# Reviewing a nanobody interface on NAD(P)H-hydrate epimerase

The surface covered by this nanobody is a mixture of β-strands, helices and connecting loops on an NAD(P)H-hydrate epimerase from Bacillota. All structures and binding effects described here come from computation, and none has been measured.

Target sequence: MLAISCDEMKAMDRYAIDNIGIPSIVLMENAALRVIANIDMGSIDSFTIICGIGNNGGDGLTIARHLILKEKVVELFIIGDLDKGTKDFNINLNILNNMDVNYVHITDDRGLNDLKTSINNNKLIIDSIFGIGLTRDVKGLFYKAIDIINRHSKTILSVDIPSGLDGDTGEVLGISVKAKRTVTFHRVKKGMMNNKDYTGEIIVEDIGIPGKATQKILQQSL

Starting nanobody: QVQLQESGGGLVQAGGSLRLSCAASGRTLSNYAVGWFRQAPGKEREFVAAIFGSAGRTYDADSVKGRFAISRDNAKNTVYLQMNSLKPEDTAVYYCAAAFGAVLIYRPEAYKYWGQGTQVTVSS

In silico complex, binder last:
């Protein structure tokens, strides 16, 4: 199985949604369930989940919901401008709000200190901050959050790609999460190859994108 | 909706013991984080202890570790705080609080439902 570019992955998603008609929220739900399938639920009962406001963050919110329903300890953090959340991020955030689920919106050093405390008290840290859409160096509160994650976490699982890793080049964009394991969706991204110090073990999960979408996009990329 | 009622407060001499109760109505506590907080005059509300999850994982503030124990009786829908080796600095109004799902256990703003509080006074 060949590694693909971030643009190829995005195009496969778009084709599955627009041309084949799979609602994007269905793909997000599948992604979250596949991440959970890779967690040893018999031994891990406490989680810190850090979400950005894009679709990688939406995956994290969905993971949080399922873990909460399984009666796990879940401490949920969101970083980024909530007014700029993607459609599917907002759907899953609204679901959590309707369930009366609390979270910490990191906007300053107090939120960062809360994150540090949470990481010290929980067994698994789930990185859902940035996915394949990251194109600029990580700065500011995001940089500080990833620095805290790297310094204080016992075990880190990254959703799709370690936050801060360029999915095409494998270069670190300012700072990157150093995951023990990365659960990536549909295909391995080019930047993940030979990057074990950041990705850890790479697990590729099928989230229900039909082969027709893959074939169509790979023909166009030639 | 969860309604919480604390009981068991009172006056006790230093070195003594009290057991606080937090009875819930409206919903079962087994799916909630339930915490005890305390507030002394002129001070901010302070985390004491919490219990969460079906396995009943407990959390204790350093100031009470080894002296206080939180527990839960699901059949009575009640959470207890056993307070031993009490000190005058433990004097405060003790509040029971509950939150569903993901919660930062140590922070009072993470808790949605609060009782009215029960006074604990420890005399020297």
């Amino acid at each position: 199985m060949l590694a693909i570019s971030c643009d190829e992955m995005k195009a496969m998603d778009r084709y599955a949604i627009d041309n084949i008609g799979i609602p994007s929220i269905v793909l997000m739900e599948n992604a979250a369930l596949r991440v959970i399938a890779n967690i040893d639920m018999g031994s891990i009962d406490s989680f810190t989940i850090i979400c950005g406001i894009g679709n990688n963050g939406g995956d994290g919110l969905t993971i949080a919901r399922h873990l909460i329903l399984k009666e796990k300890v879940v401490e949920l953090f969101i970083i980024g401008d909530l007014d700029k959340g993607t459609k599917d991020f907002n759907i899953n955030l609204n679901i959590l709000n309707n369930m009366d689920v609390n979270y910490v919106h990191i906007t300053d050093d107090r939120g960062l200190n809360d994150l540090k405390t949470s990481i010290n008290n929980n067994k698994l840290i789930i990185d859902s901050i940035f996915g394949i859409g990251l194109t600029r160096d990580v700065k500011g509160l995001f940089y500080k959050a990833i620095d805290i994650i790297n310094r204080h976490s016992k075990t880190i699982l990254s959703v799709d790609i370690p936050s801060g890793l360029d999915g095409d080049t494998g270069e670190v964009l300012g700072i990157s999460v150093k995951a023990k394991r990365t659960v990536t969706f549909h295909r391995v991204k080019k930047g993940m190859m030979n990057n074990k110090d950041y990705t850890g073990e790479i697990i590729v999960e099928d989230i229900g994108i039909p082969g027709k979408a893959t074939q169509k996009i790979l023909q166009q990329s030639l | 909706q969860v309604q919480l009622q604390e009981s068991g407060g009172g006056l006790v001499q230093a070195g003594g013991s009290l057991r606080l109760s937090c009875a819930a109505s409206g919903r079962t506590l087994s799916n909630y984080a339930v915490g005890w907080f305390r507030q002394a005059p002129g001070k901010e509300r302070e985390f004491v202890a919490a219990i969460f999850g079906s396995a009943g994982r407990t959390y204790d503030a350093d100031s009470v570790k080894g002296r206080f124990a939180i527990s839960r009786d699901n059949a009575k829908n009640t959470v207890y705080l056993q307070m031993n080796s009490l000190k005058p600095e433990d004097t405060a109004v003790y509040y029971c609080a509950a939150a569903f799902g993901a919660v930062l256990i140590y922070r009072p703003e993470a808790y949605k439902y609060w009782g009215q509080g029960t006074q604990v006074t420890v005399s020297s």

Residues are numbered sequentially along each chain, without an antibody numbering scheme. On the target, the strands contribute Ser46, Val73 to Phe77, and the helices contribute residues such as Ile68, Arg110, Asp114, Thr117 and Asn121. The loops supply Glu71, Asn122 and the stretch from Asp100 to Val104.

Each mutant carries one change to the nanobody and is compared with the template, meaning the best design so far. The first template is the starting sequence, which the modelling cannot place reliably on the target.

## Side chains in CDR3 and CDR2

F100Y adds a hydroxyl to the binder's Phe100 in CDR3, whose partners are unknown while the template's placement is uncertain. Engineered into the template, the change is predicted to leave binding about where it was. The mutant's position on the target is just as unsettled, so there are no contacts to interpret, and Phe100 stays.

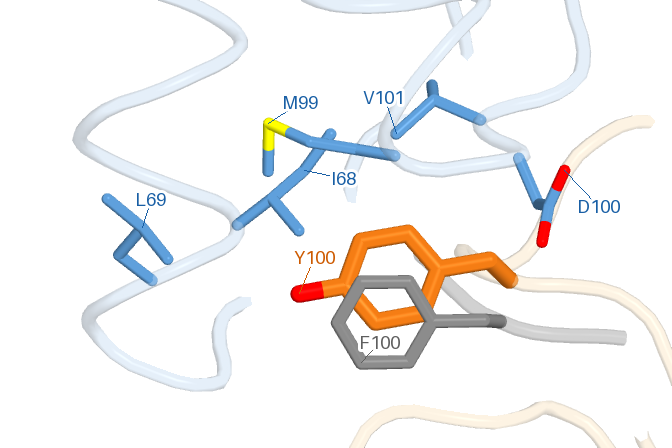
F100Y beside the target's Ile68, Leu69, Met99, Asp100 and Val101, with the old side chain gray, the new one orange and the target's residues blue. These views use one predicted model apiece and draw its polar contacts as dashes; the description keeps to bonds found in a majority of the models.

S54I replaces the binder's small, polar Ser54 in CDR2, also without assignable contacts, with a branched hydrocarbon. For this mutant, we'd expect weaker binding than the template's. No dependable binding mode emerges. Added bulk or the loss of serine's hydroxyl may be responsible, and the change is dropped.

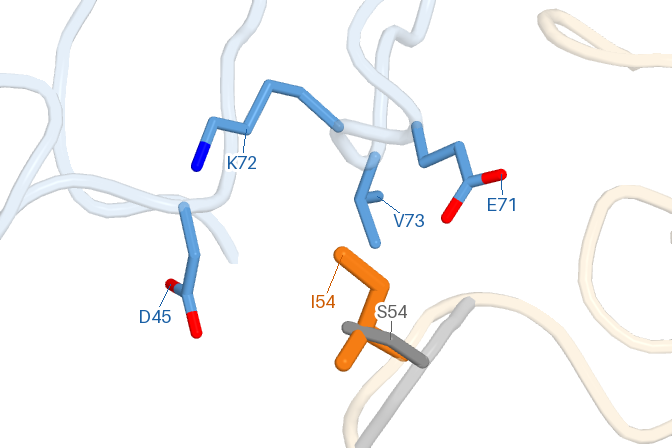
S54I, with the old binder laid onto the new pose, near the target's Asp45, Glu71, Lys72 and Val73.

S54Y puts an aromatic ring and a hydroxyl in place of the same serine. Swapping in tyrosine is predicted to make the nanobody a weaker binder, again with no trustworthy placement. Ser54 is kept. Two chemically different but larger residues both fare worse, which suggests a preference for a small side chain here, though no contacts confirm it.

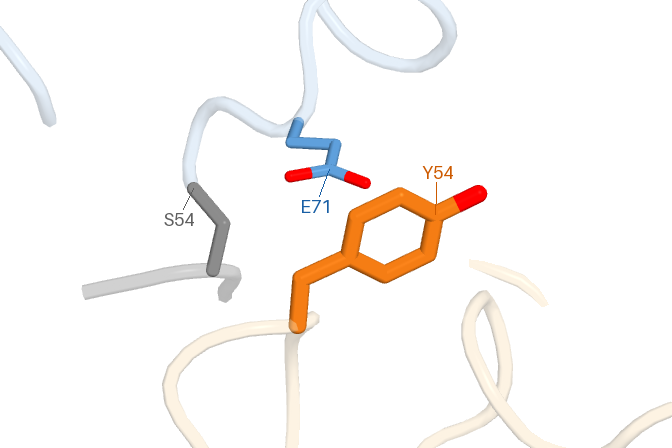
S54Y near the target's Glu71.

## Along CDR3

L104I moves the branch point of the binder's Leu104, another residue with no known partners, closer to the backbone. Put simply, the models have this mutant sticking to the target more tightly. A well-defined complex appears, with the binder's Ile104 resting against the target's Glu75, Phe77 and Val104. The ring of Phe77, the valine and the carbon stem of Glu75 offer a good seat for an aliphatic side chain. Isoleucine also favors an extended backbone, which may help this version of CDR3 settle beside the target's strands. The mutant becomes the template.

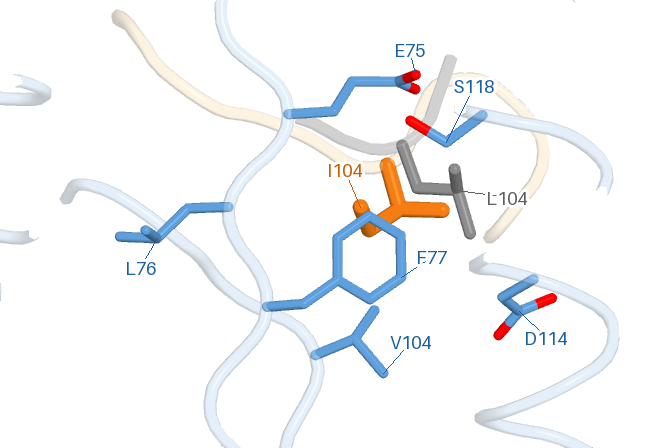
L104I among the target's Glu75, Leu76, Phe77, Val104, Asp114 and Ser118.

A110Q lengthens the binder's Ala110, which makes a backbone hydrogen bond to the target's Asn102. The predicted affinity is about equal to the template's. Glutamine keeps that bond and adds no contact of its own. Elsewhere, the binder's Arg57 loses touch with the target's Ser46, and the binder's Ile105 loses its backbone hydrogen bond to the target's Glu75. The longer side chain seems to be tolerated without being used in this setting, so the template keeps alanine.

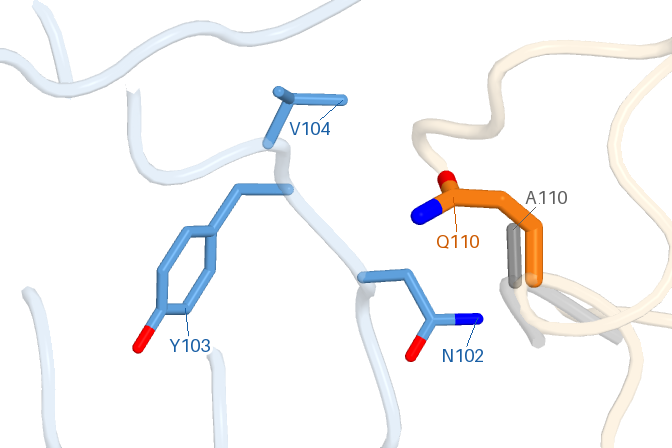
A110Q beside the target's Asn102, Tyr103 and Val104.

P108A removes the ring of the binder's Pro108, which has no lasting contact with the target. Built into the template, it preserves predicted binding. Alanine does not engage the target either, and the loop apparently does not depend on proline's rigidity. With nothing gained, Pro108 stays.

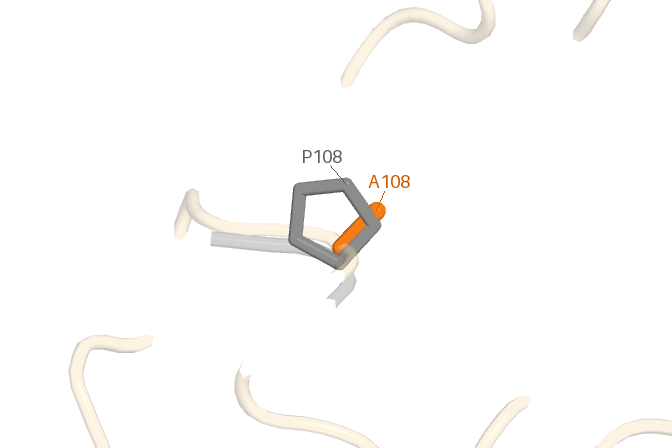
P108A, with no target residue close enough to be drawn.

## Around the target's Val73, Glu75 and Asn102

F52S shrinks the binder's Phe52, whose ring lies against the target's Val73. We'd expect this mutant to bind more weakly than the template. The complex is no longer well defined. A likely reason is that serine is too short and polar to cover the valine, leaving CDR2 without a hydrophobic foothold on the strand. Phe52 is retained.

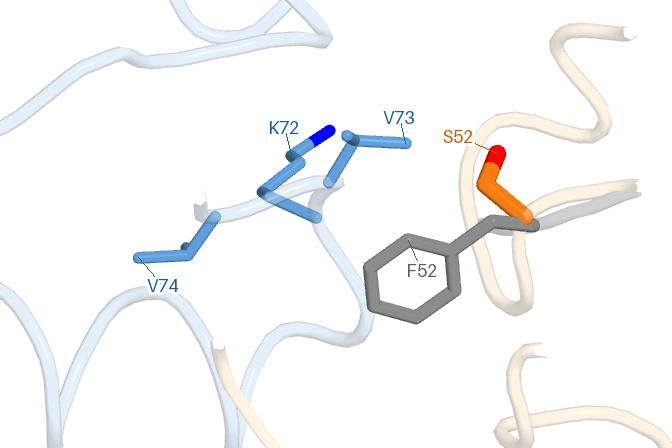
F52S, with the mutant laid onto the earlier design's pose, beside the target's Lys72, Val73 and Val74.

I105V trims one carbon from the binder's Ile105, whose backbone hydrogen-bonds to the target's Glu75. Swapping in valine should, by the calculations, give a stronger binder. Val105 only grazes Glu75, while the binder's Arg57 gives up its contact with the target's Ser46 and gains a hydrogen bond to the target's Asn122. The local contacts do not explain the improvement, but the smaller side chain may allow a shift that benefits CDR2. The template now carries L104I+I105V.

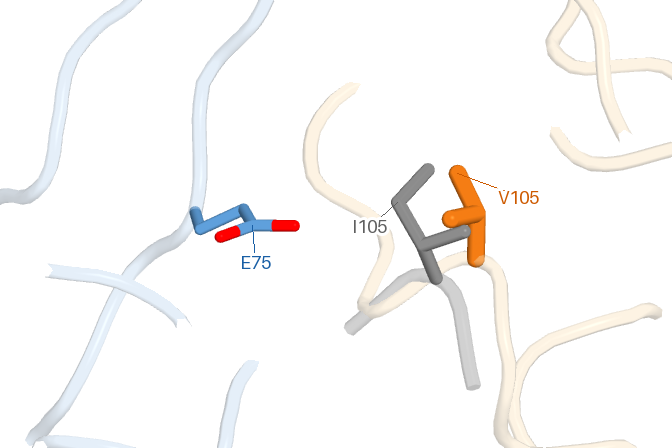
I105V next to the target's Glu75.

Y59F removes the hydroxyl from the binder's Tyr59 in CDR2, a residue that only brushes the target's Val73. This change is predicted to make the nanobody stick far less tightly. The mutant cannot be placed with any certainty, and so faint a contact does not account for so large a loss. The hydroxyl may help organize the binder's own loops, but that is conjecture. Tyr59 stays.

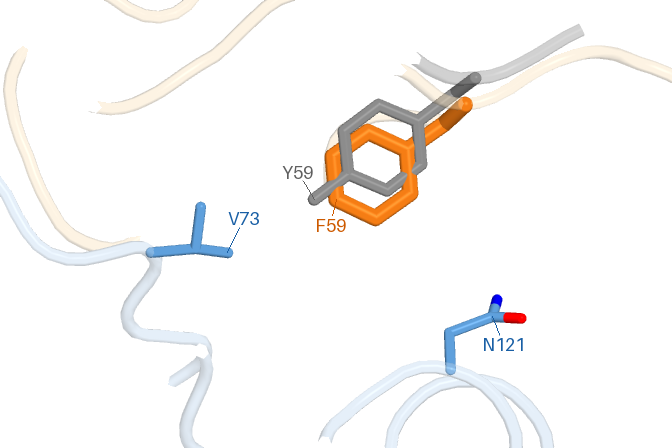
Y59F near the target's Val73 and Asn121.

A110Q returns, now on the template containing Val105, where the binder's Ala110 still makes its backbone hydrogen bond to the target's Asn102. This time the computed affinity exceeds the template's. Gln110 keeps the bond, lies against Asn102 and also hydrogen-bonds to the backbone of the target's Tyr103. A neutral amide on a flexible stem is well suited to exposed backbone groups. The two A110Q mutants differ only at position 105, so valine there may position the loop to let glutamine reach its partners. The template becomes L104I+I105V+A110Q.

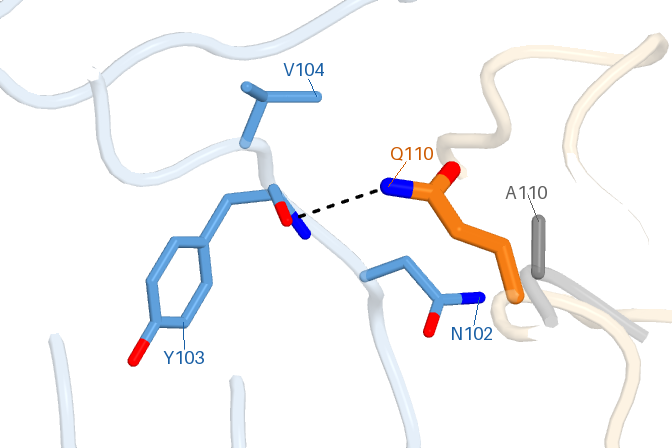
A110Q in the Val105 background, beside the target's Asn102, Tyr103 and Val104.

## The helix bearing the target's Asp114

Y106L replaces the binder's Tyr106, which hydrogen-bonds to the target's Asp114 and leans on both Asp114 and Thr117. Engineered into the template, leucine loosens predicted binding sharply. No reliable arrangement of the complex remains. Leucine has neither a hydroxyl to offer the carboxylate nor a flat ring to lay against the helix, and this mutant cannot tell us which loss matters more. The change is discarded.

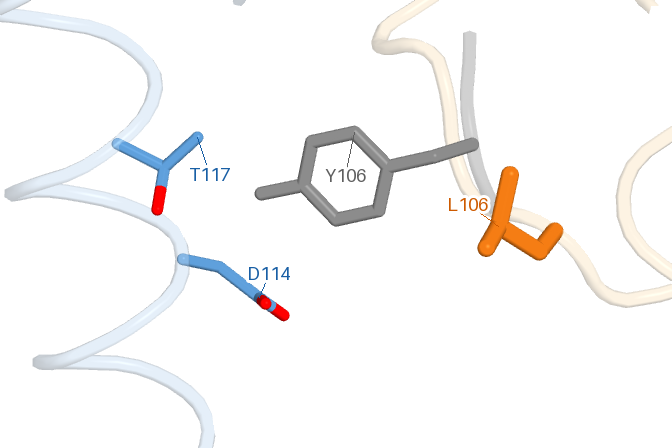
Y106L beside the target's Asp114 and Thr117.

R107Q neutralizes the binder's Arg107, which forms a salt bridge with the target's Asp114 and also rests against the target's Arg110, bringing like charges close together. For this mutant, we'd expect much weaker binding than the template's. Its placement becomes uncertain. The salt bridge and arginine's long contact surface probably outweigh any repulsion that glutamine relieves. Arg107 is kept.

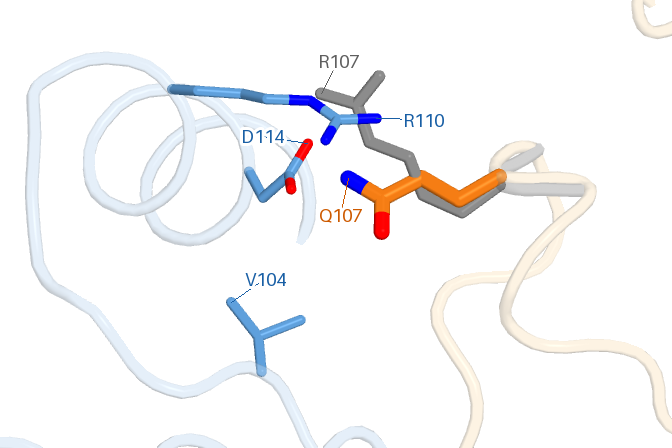
R107Q, with the mutant laid onto the earlier design's pose, near the target's Val104, Arg110 and Asp114.

## The target's strands and flanking loops

I104L restores leucine in place of the binder's Ile104, which sits on the target's Glu75, Phe77 and Val104. Swapping it back is predicted to leave an about equally good binder. Leucine reaches the same residues and the target's Asp114 as well, while the binder's Asn31 loses its hydrogen bond to the backbone of the target's Ile68. Isoleucine's earlier advantage therefore seems to depend on context: with Val105 and Gln110 present, either isomer serves. The template keeps Ile104.

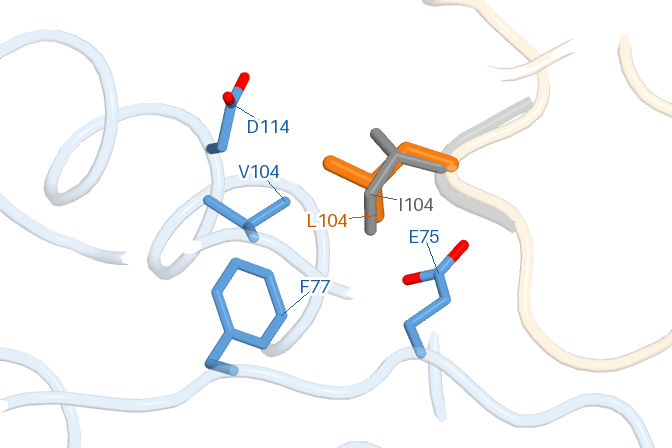
I104L among the target's Glu75, Phe77, Val104 and Asp114.

Q110R puts a positive charge in place of the binder's Gln110, which lies against the target's Asn102, bonds to it through the binder's backbone and hydrogen-bonds to the backbone of the target's Tyr103. The models have this mutant holding the target far less tightly. It has no well-supported binding mode. Since alanine and glutamine are both accommodated, arginine's extra length or charge is the likelier problem than the loss of the amide alone. Gln110 stays.

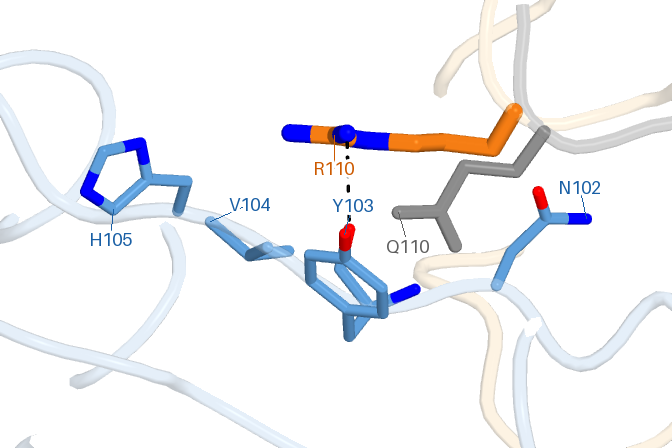
Q110R beside the target's Asn102, Tyr103, Val104 and His105.

N31G removes the side chain of the binder's Asn31 in CDR1, which hydrogen-bonds to the backbone of the target's Ile68 and presses against the target's Glu71. The affinity predicted with glycine surpasses the template's. Gly31 makes only glancing contact with Glu71, so direct contacts do not explain the gain. Glycine may relieve crowding or allow a backbone shape that suits its neighbors. The change is carried forward.

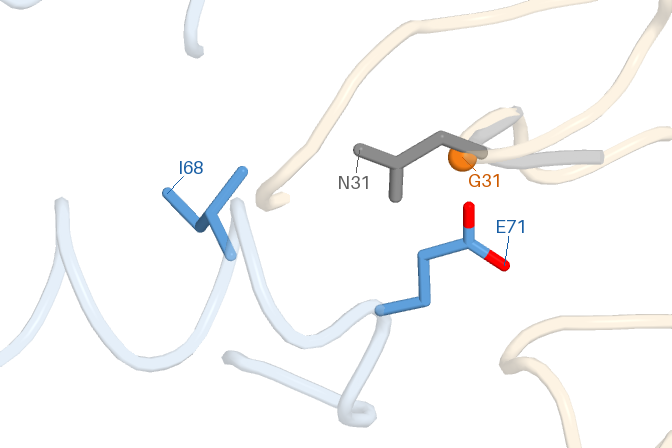
N31G near the target's Ile68 and Glu71.

## The assembled interface

The best design is N31G+L104I+I105V+A110Q. It is predicted to bind far better than the starting nanobody, and its interface is modelled with confidence.

Final nanobody: QVQLQESGGGLVQAGGSLRLSCAASGRTLSGYAVGWFRQAPGKEREFVAAIFGSAGRTYDADSVKGRFAISRDNAKNTVYLQMNSLKPEDTAVYYCAAAFGAVIVYRPEQYKYWGQGTQVTVSS

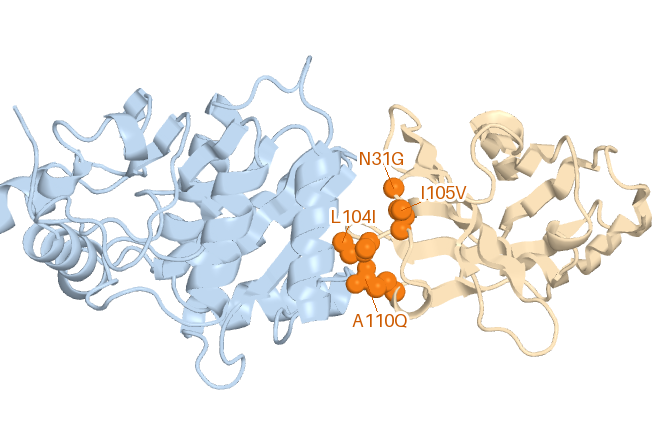
The whole final complex, with the target pale blue, the binder pale orange and the side chains that differ from the start shown as orange spheres.

## What this target wants from a binder

The predictions favor an interface led by CDR3, with backbone pairing supported by hydrophobic contact. The binder's Ala102 and Val103 form backbone-to-backbone hydrogen bonds with the target's Asn102 and Val74, respectively, and the binder's Phe100 covers the target's Ile68 and Val101. Binder position 104 suits a branched aliphatic residue over the target's Phe77 and Val104. Valine is preferred at binder position 105, and in its company glutamine is preferred at 110.

At the helix, the predictions strongly favor the binder's Tyr106 and Arg107, both engaging the target's Asp114. Salt bridges also join the binder's Glu109 to the target's Arg110 and the binder's Lys112 to the target's Asp100, although no mutant tests them.

In CDR2, the models favor the ring of Phe52 over the target's Val73, an intact hydroxyl on Tyr59, and a small Ser54, whose backbone pairs with that of the target's Glu71. The binder's Arg57, also untested, reaches the target's Val73, Asn121 and Asn122. In CDR1, Ser30 hydrogen-bonds to the target's Glu71, and glycine is favored beside it at 31.

On the binder, the predictions argue against bulk at 54, serine at 52, phenylalanine at 59, leucine at 106, glutamine at 107 and arginine at 110. They also favor retesting neutral changes once nearby residues have changed, because the same side chain can be idle in one template and useful in another.